Researcher: A loop glutamate puts a negative charge in the site this nanobody is modelled against, on a bacterial NUDIX hydrolase.

The target is: MADYISYIRGMVGHDMVIMTAACAVIEDENGRILLQKRPDGKWGLPGGIAELGEALHETAERETLEETGLRVRADKLIGIYSRYSAVCANGDKIQPMVALFSAEVMGGELYADGGETLELRYFGRDEIPEIYCLQHRDMITDYFTGNTGFYR

The starting nanobody is: QVQLVESGGGLAQAGGSLRLSCAASGRTISIYTMAWFRQPPGKEREFVAAGERGGGKTYYADSVKGRFTISRDNAKNTVYLQMNSLKPEDTAVYYCAAGYSDKNDPIVFFDYWGQGTQVTVSS

The two are predicted to dock like this:
Amino acid sequence: MADYISYIRGMVGHDMVIMTAACAVIEDENGRILLQKRPDGKWGLPGGIAELGEALHETAERETLEETGLRVRADKLIGIYSRYSAVCANGDKIQPMVALFSAEVMGGELYADGGETLELRYFGRDEIPEIYCLQHRDMITDYFTGNTGFYR
Amino acid sequence: QVQLVESGGGLAQAGGSLRLSCAASGRTISIYTMAWFRQPPGKEREFVAAGERGGGKTYYADSVKGRFTISRDNAKNTVYLQMNSLKPEDTAVYYCAAGYSDKNDPIVFFDYWGQGTQVTVSS
């Protein structure tokens, strides 16, 4: 199944595009949040690009299952993170717009695939490791304020 | 965490060739997408070429495709840009950059940049 980025690039070529995405914050019983370790040693929240026909909470739930093995239900919208830029491997520019949700674990078992995700681990607010991009860093910082309704 | 230093720039004649090098230290380049960008005089920095980690796909801006080749030598922790059939419009400061991308996520955050090396192509 072709991903949405490949689909839109087939239509618009190299023009800059907005990409809509969603991420999930998942707490354990001690208030620590689940992060994914990348091969570069940096960490991030589970999440990814929305597919056509998905609501953003469904994107967060689907990507979490795929990346962590956990089945989750989105609970609250924490914020929208929209003024960030990124570059694809081929040099094309995109603007990722991310909805961040808190999510409740409904089942499943944590599973790191050993390739793109080296480790899955819960971290407390004073233990947050190096986060791979500013967008995720801002989301995590906002989450730990205990507030919602962020727009960035 | 990764330090990048470009070399090999200079003056070339139109139709000539140059080879740029980007030496990395601090961390192996084997896990990074490595790229070259350039900033022509008075213009915004633009993408030139990239190579995915592990000897994967290479990408080229349309303006350099067929003339420029990106390559890497993981043992030397070095990336190269072979520039052939140079044109005056290739005149720019060339920057080496490194970033990680997931195979399922095409987005690269180029966290590490060199200081740049000047390439000048005279007619």

How do they meet?

Modeller: That glutamate, target E116, forms a salt bridge with binder R53 and a hydrogen bond with binder Y100, which lies against target R38, P39 and D40. Further along CDR3, the binder pairs its backbone with target V87 and A89. Numbering is sequential along each chain, not by an antibody scheme. Every structure here, and every gain, loss or tie, is computed rather than measured.

Researcher: Each step starts from the best design so far, the baseline. What comes of D102→P/F110→Y in CDR3?

Modeller: The predicted effect is positive, and this becomes the baseline. Binder D102 sits close to the like charge of target E116, whereas neutral proline only grazes it. Binder Y110 keeps the ring's contact with target V87 and adds packing on A89 and a hydrogen bond to its backbone, though binder P106 loses its own bond there. Either mutation could supply the gain.

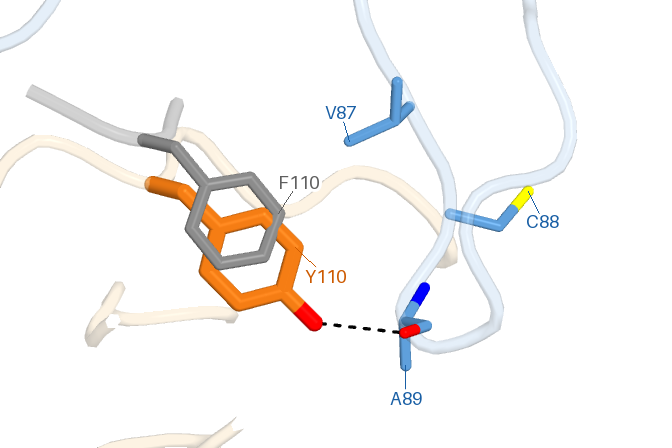
F110→Y beside target V87, C88 and A89, with the old side chain gray, the new one orange and target residues blue. Dashes in these pictures mark polar contacts in a single prediction; the discussion ignores those that don't recur across predictions.

Researcher: What about R27→H/Y100→R, in CDR1 and CDR3?

Modeller: Predicted affinity is far lower, with no reliable placement of the binder. In the baseline, R27 hydrogen-bonds to the backbone of target P39 and touches D40, while binder Y100 covers target R38 through D40. Histidine may lack the reach, and arginine may be repelled by R38.

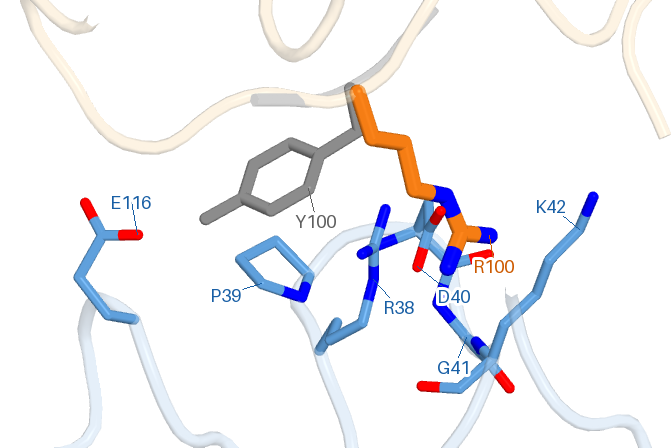
Y100→R laid onto the earlier pose, near target R38, P39, D40 and E116.

Researcher: And with a CDR2 partner instead, E52→M/Y100→R?

Modeller: The predicted effect is again strongly negative, and the pose is uncertain. Binder E52 has no consistent target contact to lose, so suspicion falls on the shared loss of Y100, although neither step isolates it.

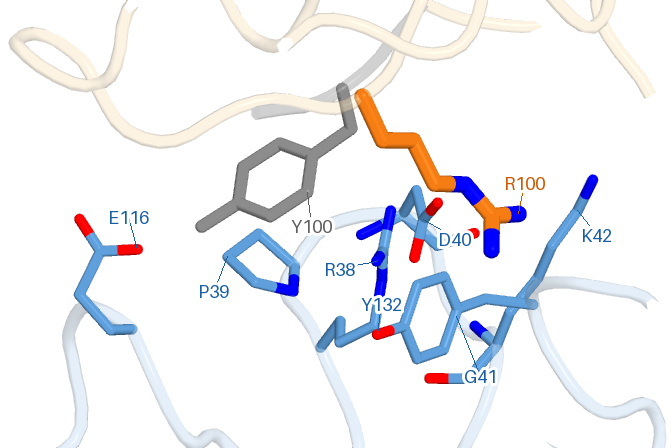
Y100→R overlaid on the earlier pose, among target R38, D40, K42 and Y132.

Researcher: How does E52→R/P106→F/F109→E fare?

Modeller: Much lower affinity is predicted, without a dependable complex. Binder P106 nestles against target I5, M19 and I49, where phenylalanine may be too bulky. Binder F109 rests on target A86, Y132 and C133, a largely nonpolar patch that probably suits glutamate poorly. The charge reversal at 52 cannot be judged separately.

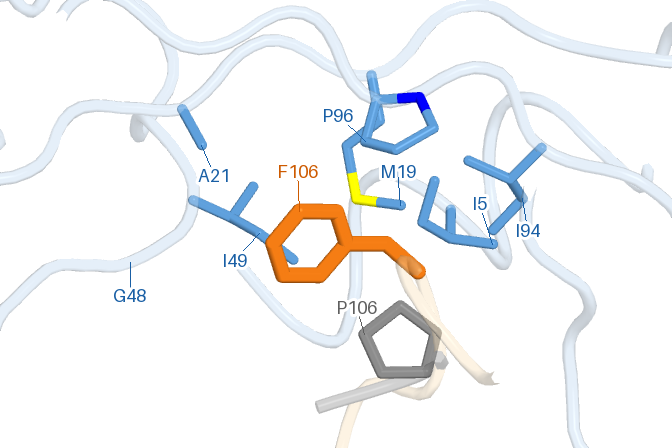
P106→F placed on the earlier pose, with target I5, M19, I49 and I94.

Researcher: What does Y32→S do alone, in CDR1?

Modeller: It has a large negative predicted effect, leaving no trustworthy pose. Binder Y32 leans on target D40, which serine is probably too short to reach. That contact seems small for such a loss, so the ring may also support the binder's own loops.

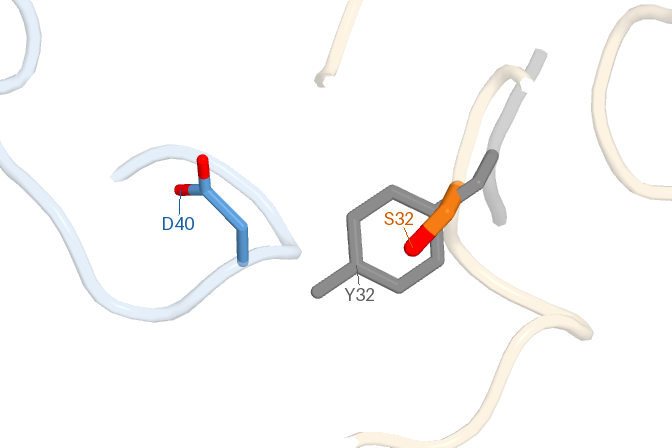
Y32→S next to target D40.

Researcher: And F109→Y, in CDR3?

Modeller: Predicted affinity is higher, so Y109 joins the baseline. Both rings lie on target A86, Y132 and C133. Tyrosine preserves that packing and adds a hydroxyl, but no new contact explains the gain.

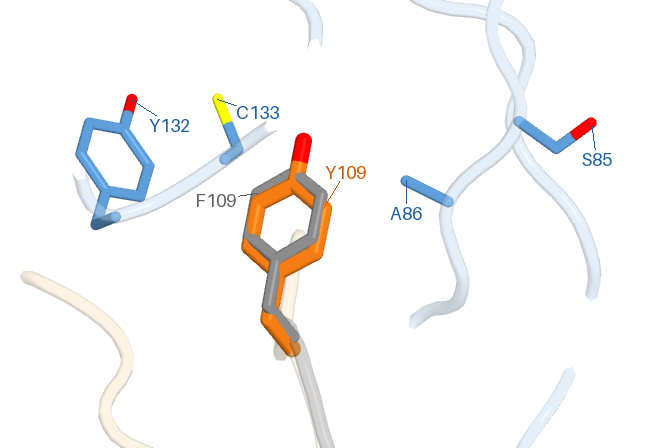
F109→Y against target S85, A86, Y132 and C133.

Researcher: What follows from Y100→Q/Y110→V/D111→G?

Modeller: The predicted effect is heavily negative, and the binder has no settled position. It gives up one ring on target R38 through D40, another on V87 and A89, and a salt bridge to target K42. Any relief from removing binder D111's charge near target D40 appears outweighed.

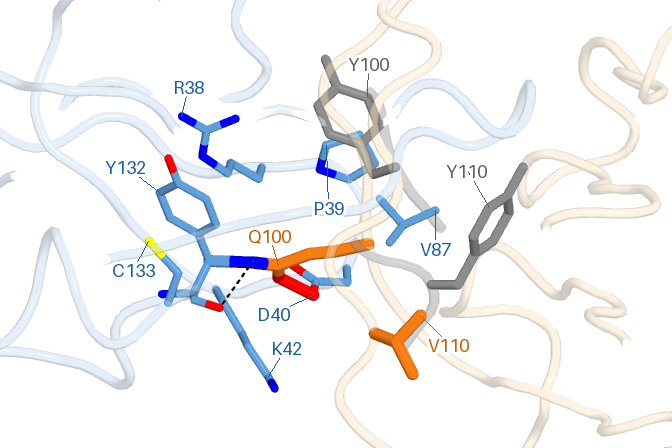
Y100→Q/Y110→V with target R38, P39, D40, K42 and V87.

Researcher: How about P102→D/N104→S/D105→G, in the middle of CDR3?

Modeller: Predicted affinity comes out lower. These positions touch the target only lightly: 102 shifts from target E116 to Y132, while 104 and 105 still brush I49, and the serine also skims target G47 and E67. Binder Y100 and K103 gain contacts with E116, but P106 leaves target I94 and Y110 stops packing on target A89. Losing proline and adding glycine may loosen the loop.

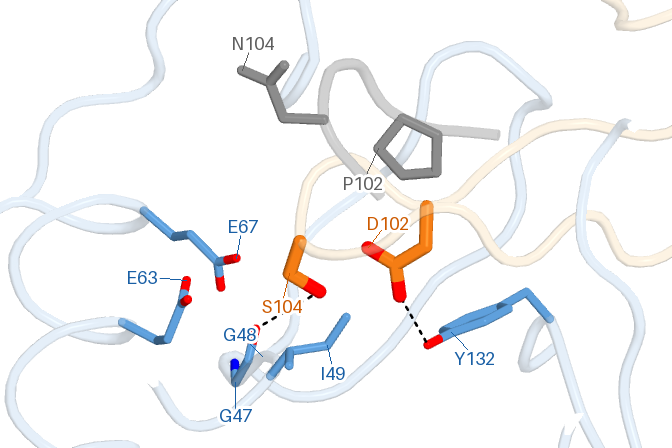
P102→D/N104→S near target G47, I49, E67 and Y132, with the old binder laid onto the new pose.

Researcher: What happens with I31→F, in CDR1?

Modeller: A large drop in affinity is predicted. Phenylalanine touches target P39 and D40 as isoleucine does, yet binder Y32 loses D40, and binder P106 loses target M19 and I94. The larger side chain may nudge the binder out of its seat.

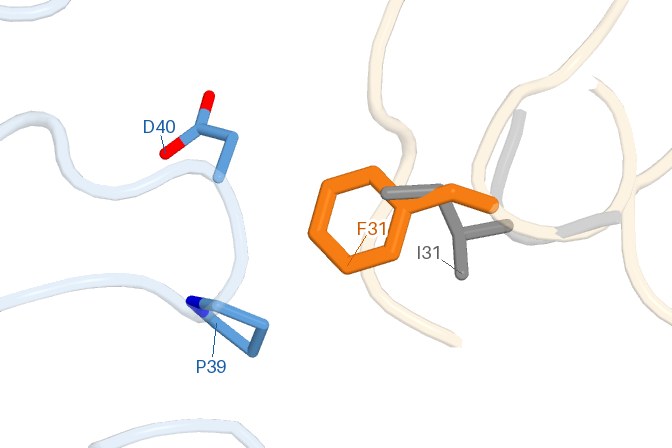
I31→F by target P39 and D40, with the old binder superimposed on the new pose.

Researcher: And P102→D by itself?

Modeller: Its predicted effect is negative. The aspartate sits near two target acids, E67 and E116, suggesting repulsion. Binder Y100 gains a hydrogen bond to E116, while P106 loses target I94. This supports the idea that removing the aspartate helps in the first step.

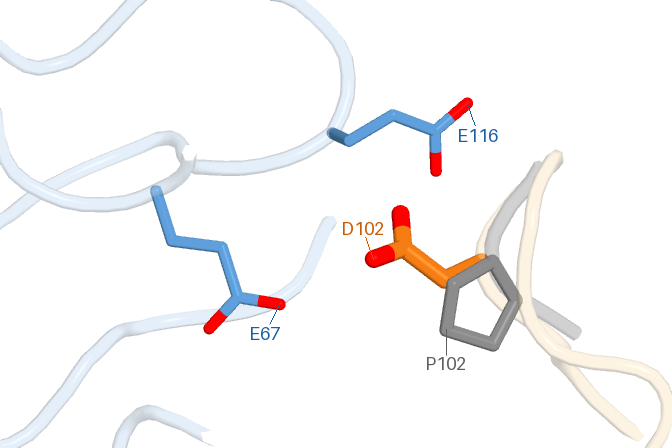
P102→D with target E67 and E116.

Researcher: What about P102→S?

Modeller: Predicted affinity is essentially unchanged, and the baseline keeps proline. Serine also just grazes target E116, and binder Y100 gains its hydrogen bond there. Avoiding negative charge at 102 therefore seems to matter more than proline's rigidity.

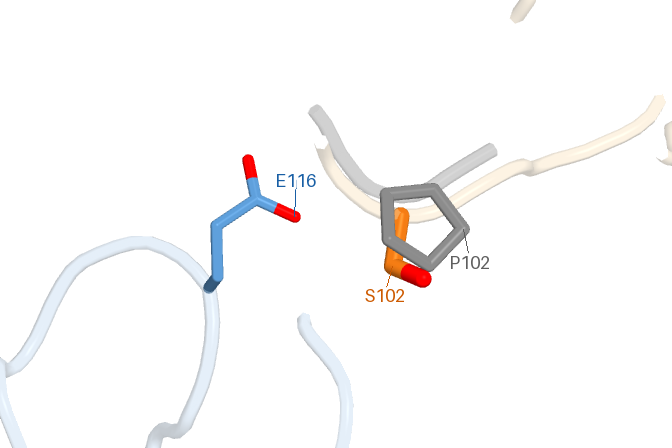
P102→S beside target E116.

Researcher: And the pair P102→S/N104→F?

Modeller: The predicted effect is sharply negative, with no credible binding arrangement. Since serine alone is neutral, N104→F is the likely cause. The asparagine scarcely meets target I49, so the trouble may be accommodating a large ring or keeping the loop's shape.

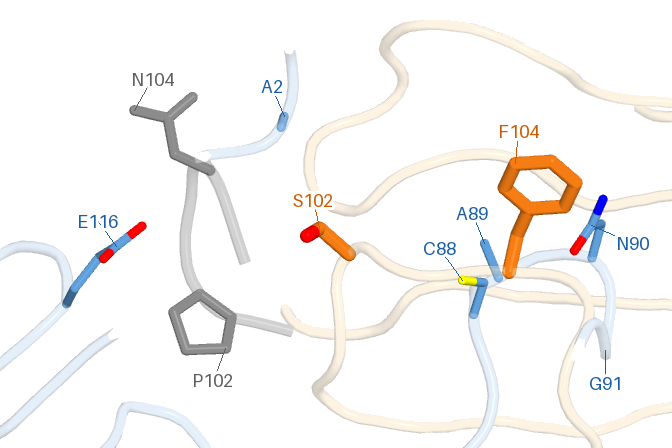
P102→S/N104→F set on the earlier pose, with target C88, A89, N90 and E116.

Researcher: Where does D105→S/D111→Q lead?

Modeller: To much lower predicted affinity. Binder Q111 hydrogen-bonds to target K42 and the backbone of Y132, but the salt bridge is gone. Position 105 loses its faint touch on target I49, and binder P106 and I107 shed packing on target M19, I94 and A86, despite a few gains elsewhere. Neutral hydrogen bonds may not replace the charge pair, though serine could share the blame.

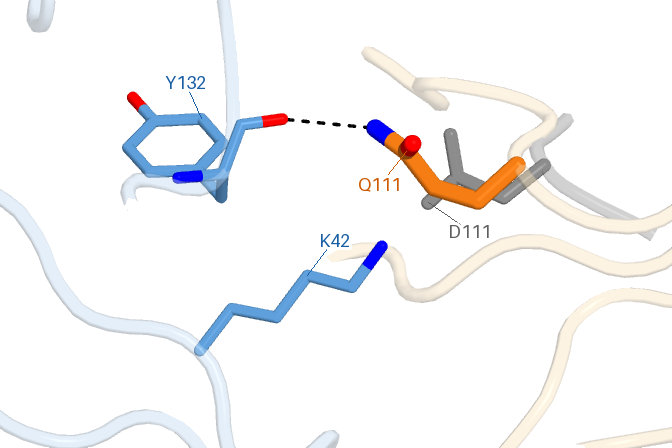
D111→Q with target K42 and Y132.

Researcher: What is the result of P102→R/D105→N/P106→G?

Modeller: Higher affinity is predicted, and all three enter the baseline. Binder R102 lies against target E116, offering an opposite charge. Binder N105 hydrogen-bonds to the backbones of target A89 and N90, and G106 pairs backbone to backbone with A89. Glycine's flexibility may allow this fit. The price is proline's packing on target I5, M19, I49 and I94, plus some CDR1 contacts with P39 and D40. No single mutation can take the credit.

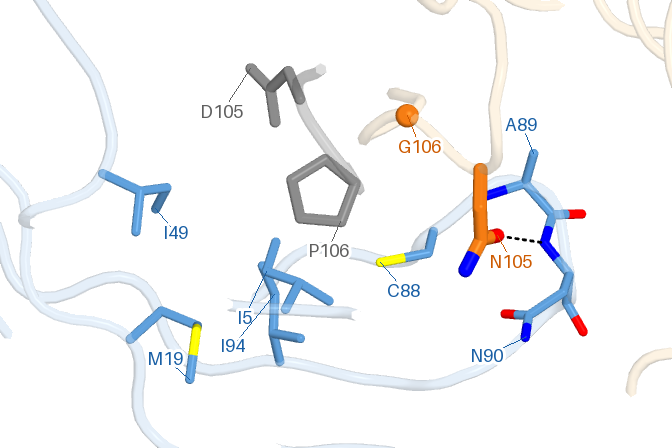
D105→N/P106→G among target I5, M19, I49, A89, N90 and I94.

Researcher: How does Y100→I compare with that baseline?

Modeller: Its predicted affinity is far lower. Isoleucine still covers target R38, P39 and D40, but cannot make tyrosine's hydrogen bond to E116. Binder R102 also loses E116, and N105 loses both bonds to the target backbone, although CDR1 and I107 gain some packing. That tyrosine bond comes and goes in other designs, so the ring's shape probably matters too.

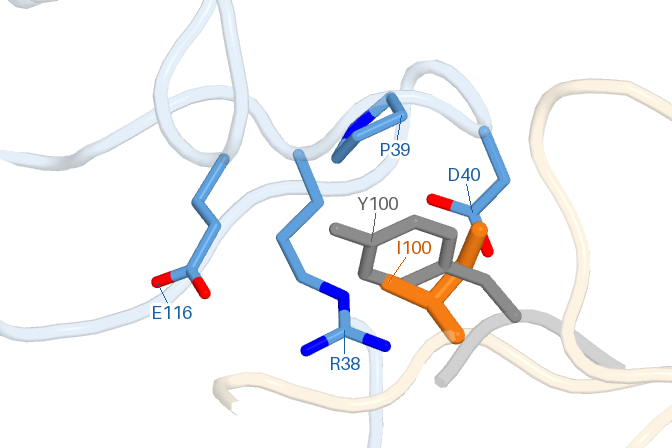
Y100→I against target R38, P39, D40 and E116.

Researcher: What about G106→F/I107→P/Y109→E?

Modeller: The predicted effect is strongly negative, and no clear pose emerges. In the baseline, G106 bonds to target A89, I107 touches target I94, and Y109 covers target A86, Y132 and C133. Phenylalanine and proline could distort the backbone pairing, while glutamate again puts charge in place of a ring.

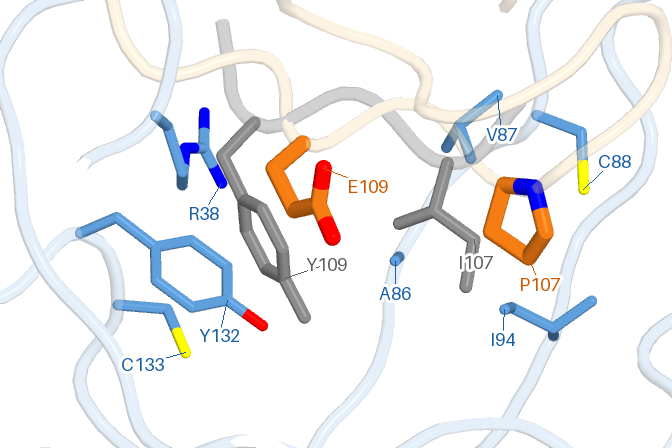
I107→P/Y109→E near target A86, V87, I94, Y132 and C133.

Researcher: And Y32→L/V108→D?

Modeller: Predicted affinity falls a long way, with the pose unresolved. Binder Y32 now only brushes target D40, while V108 both packs against target V87 and pairs with its backbone. Aspartate is poorly suited to nonpolar packing and strand geometry, but Y32→S shows that changing 32 alone can be costly too.

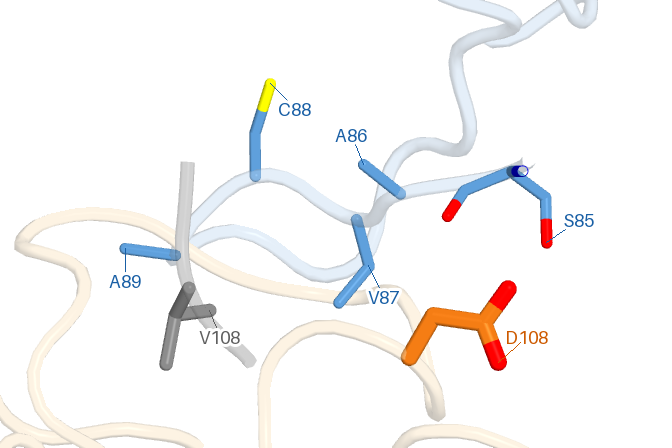
V108→D laid onto the earlier pose, along target S85 through A89.

Researcher: Which design is best overall?

Modeller: The one carrying D102→R/D105→N/P106→G/F109→Y/F110→Y. Its predicted affinity is far higher than the starting design's, and its interface is modelled with confidence.

Its sequence is: QVQLVESGGGLAQAGGSLRLSCAASGRTISIYTMAWFRQPPGKEREFVAAGERGGGKTYYADSVKGRFTISRDNAKNTVYLQMNSLKPEDTAVYYCAAGYSRKNNGIVYYDYWGQGTQVTVSS

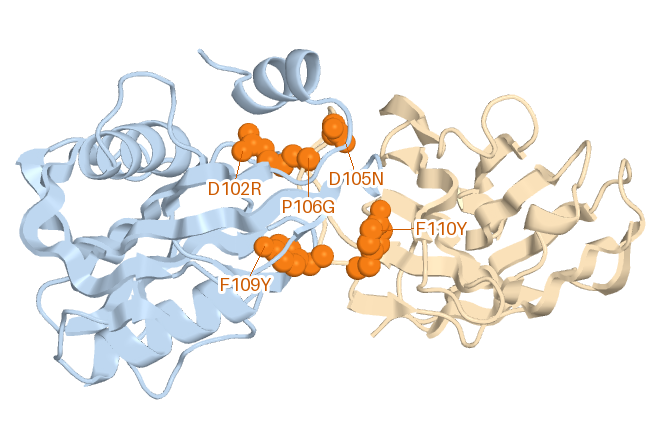
The whole final complex, with the target pale blue, the binder pale orange and side chains that differ from the start as orange spheres.

Researcher: So what does this target want from a binder?

Modeller: The predictions favor a CDR3 that hydrogen-bonds to the target backbone at V87, A89 and N90, here through binder V108, G106 and N105, with F47 and Y59 packing nearby. They favor tyrosines at binder 100, over target R38 through D40, and at 109, over target A86, Y132 and C133. A ring at binder 110 against target V87 and an acid at 111 facing target K42 also look useful, though that evidence comes from combined mutations. Near target E116, the best design keeps binder R53's salt bridge, and position 102 does better neutral or positive.

They disfavor an acid at binder 102, phenylalanine at 31 and probably 104, and replacing Y32 or Y100. Acids at binder 108 and 109 look risky as well, although neither appears alone. The favored pattern is backbone pairing flanked by aromatic packing, with opposite charges facing target E116 and K42.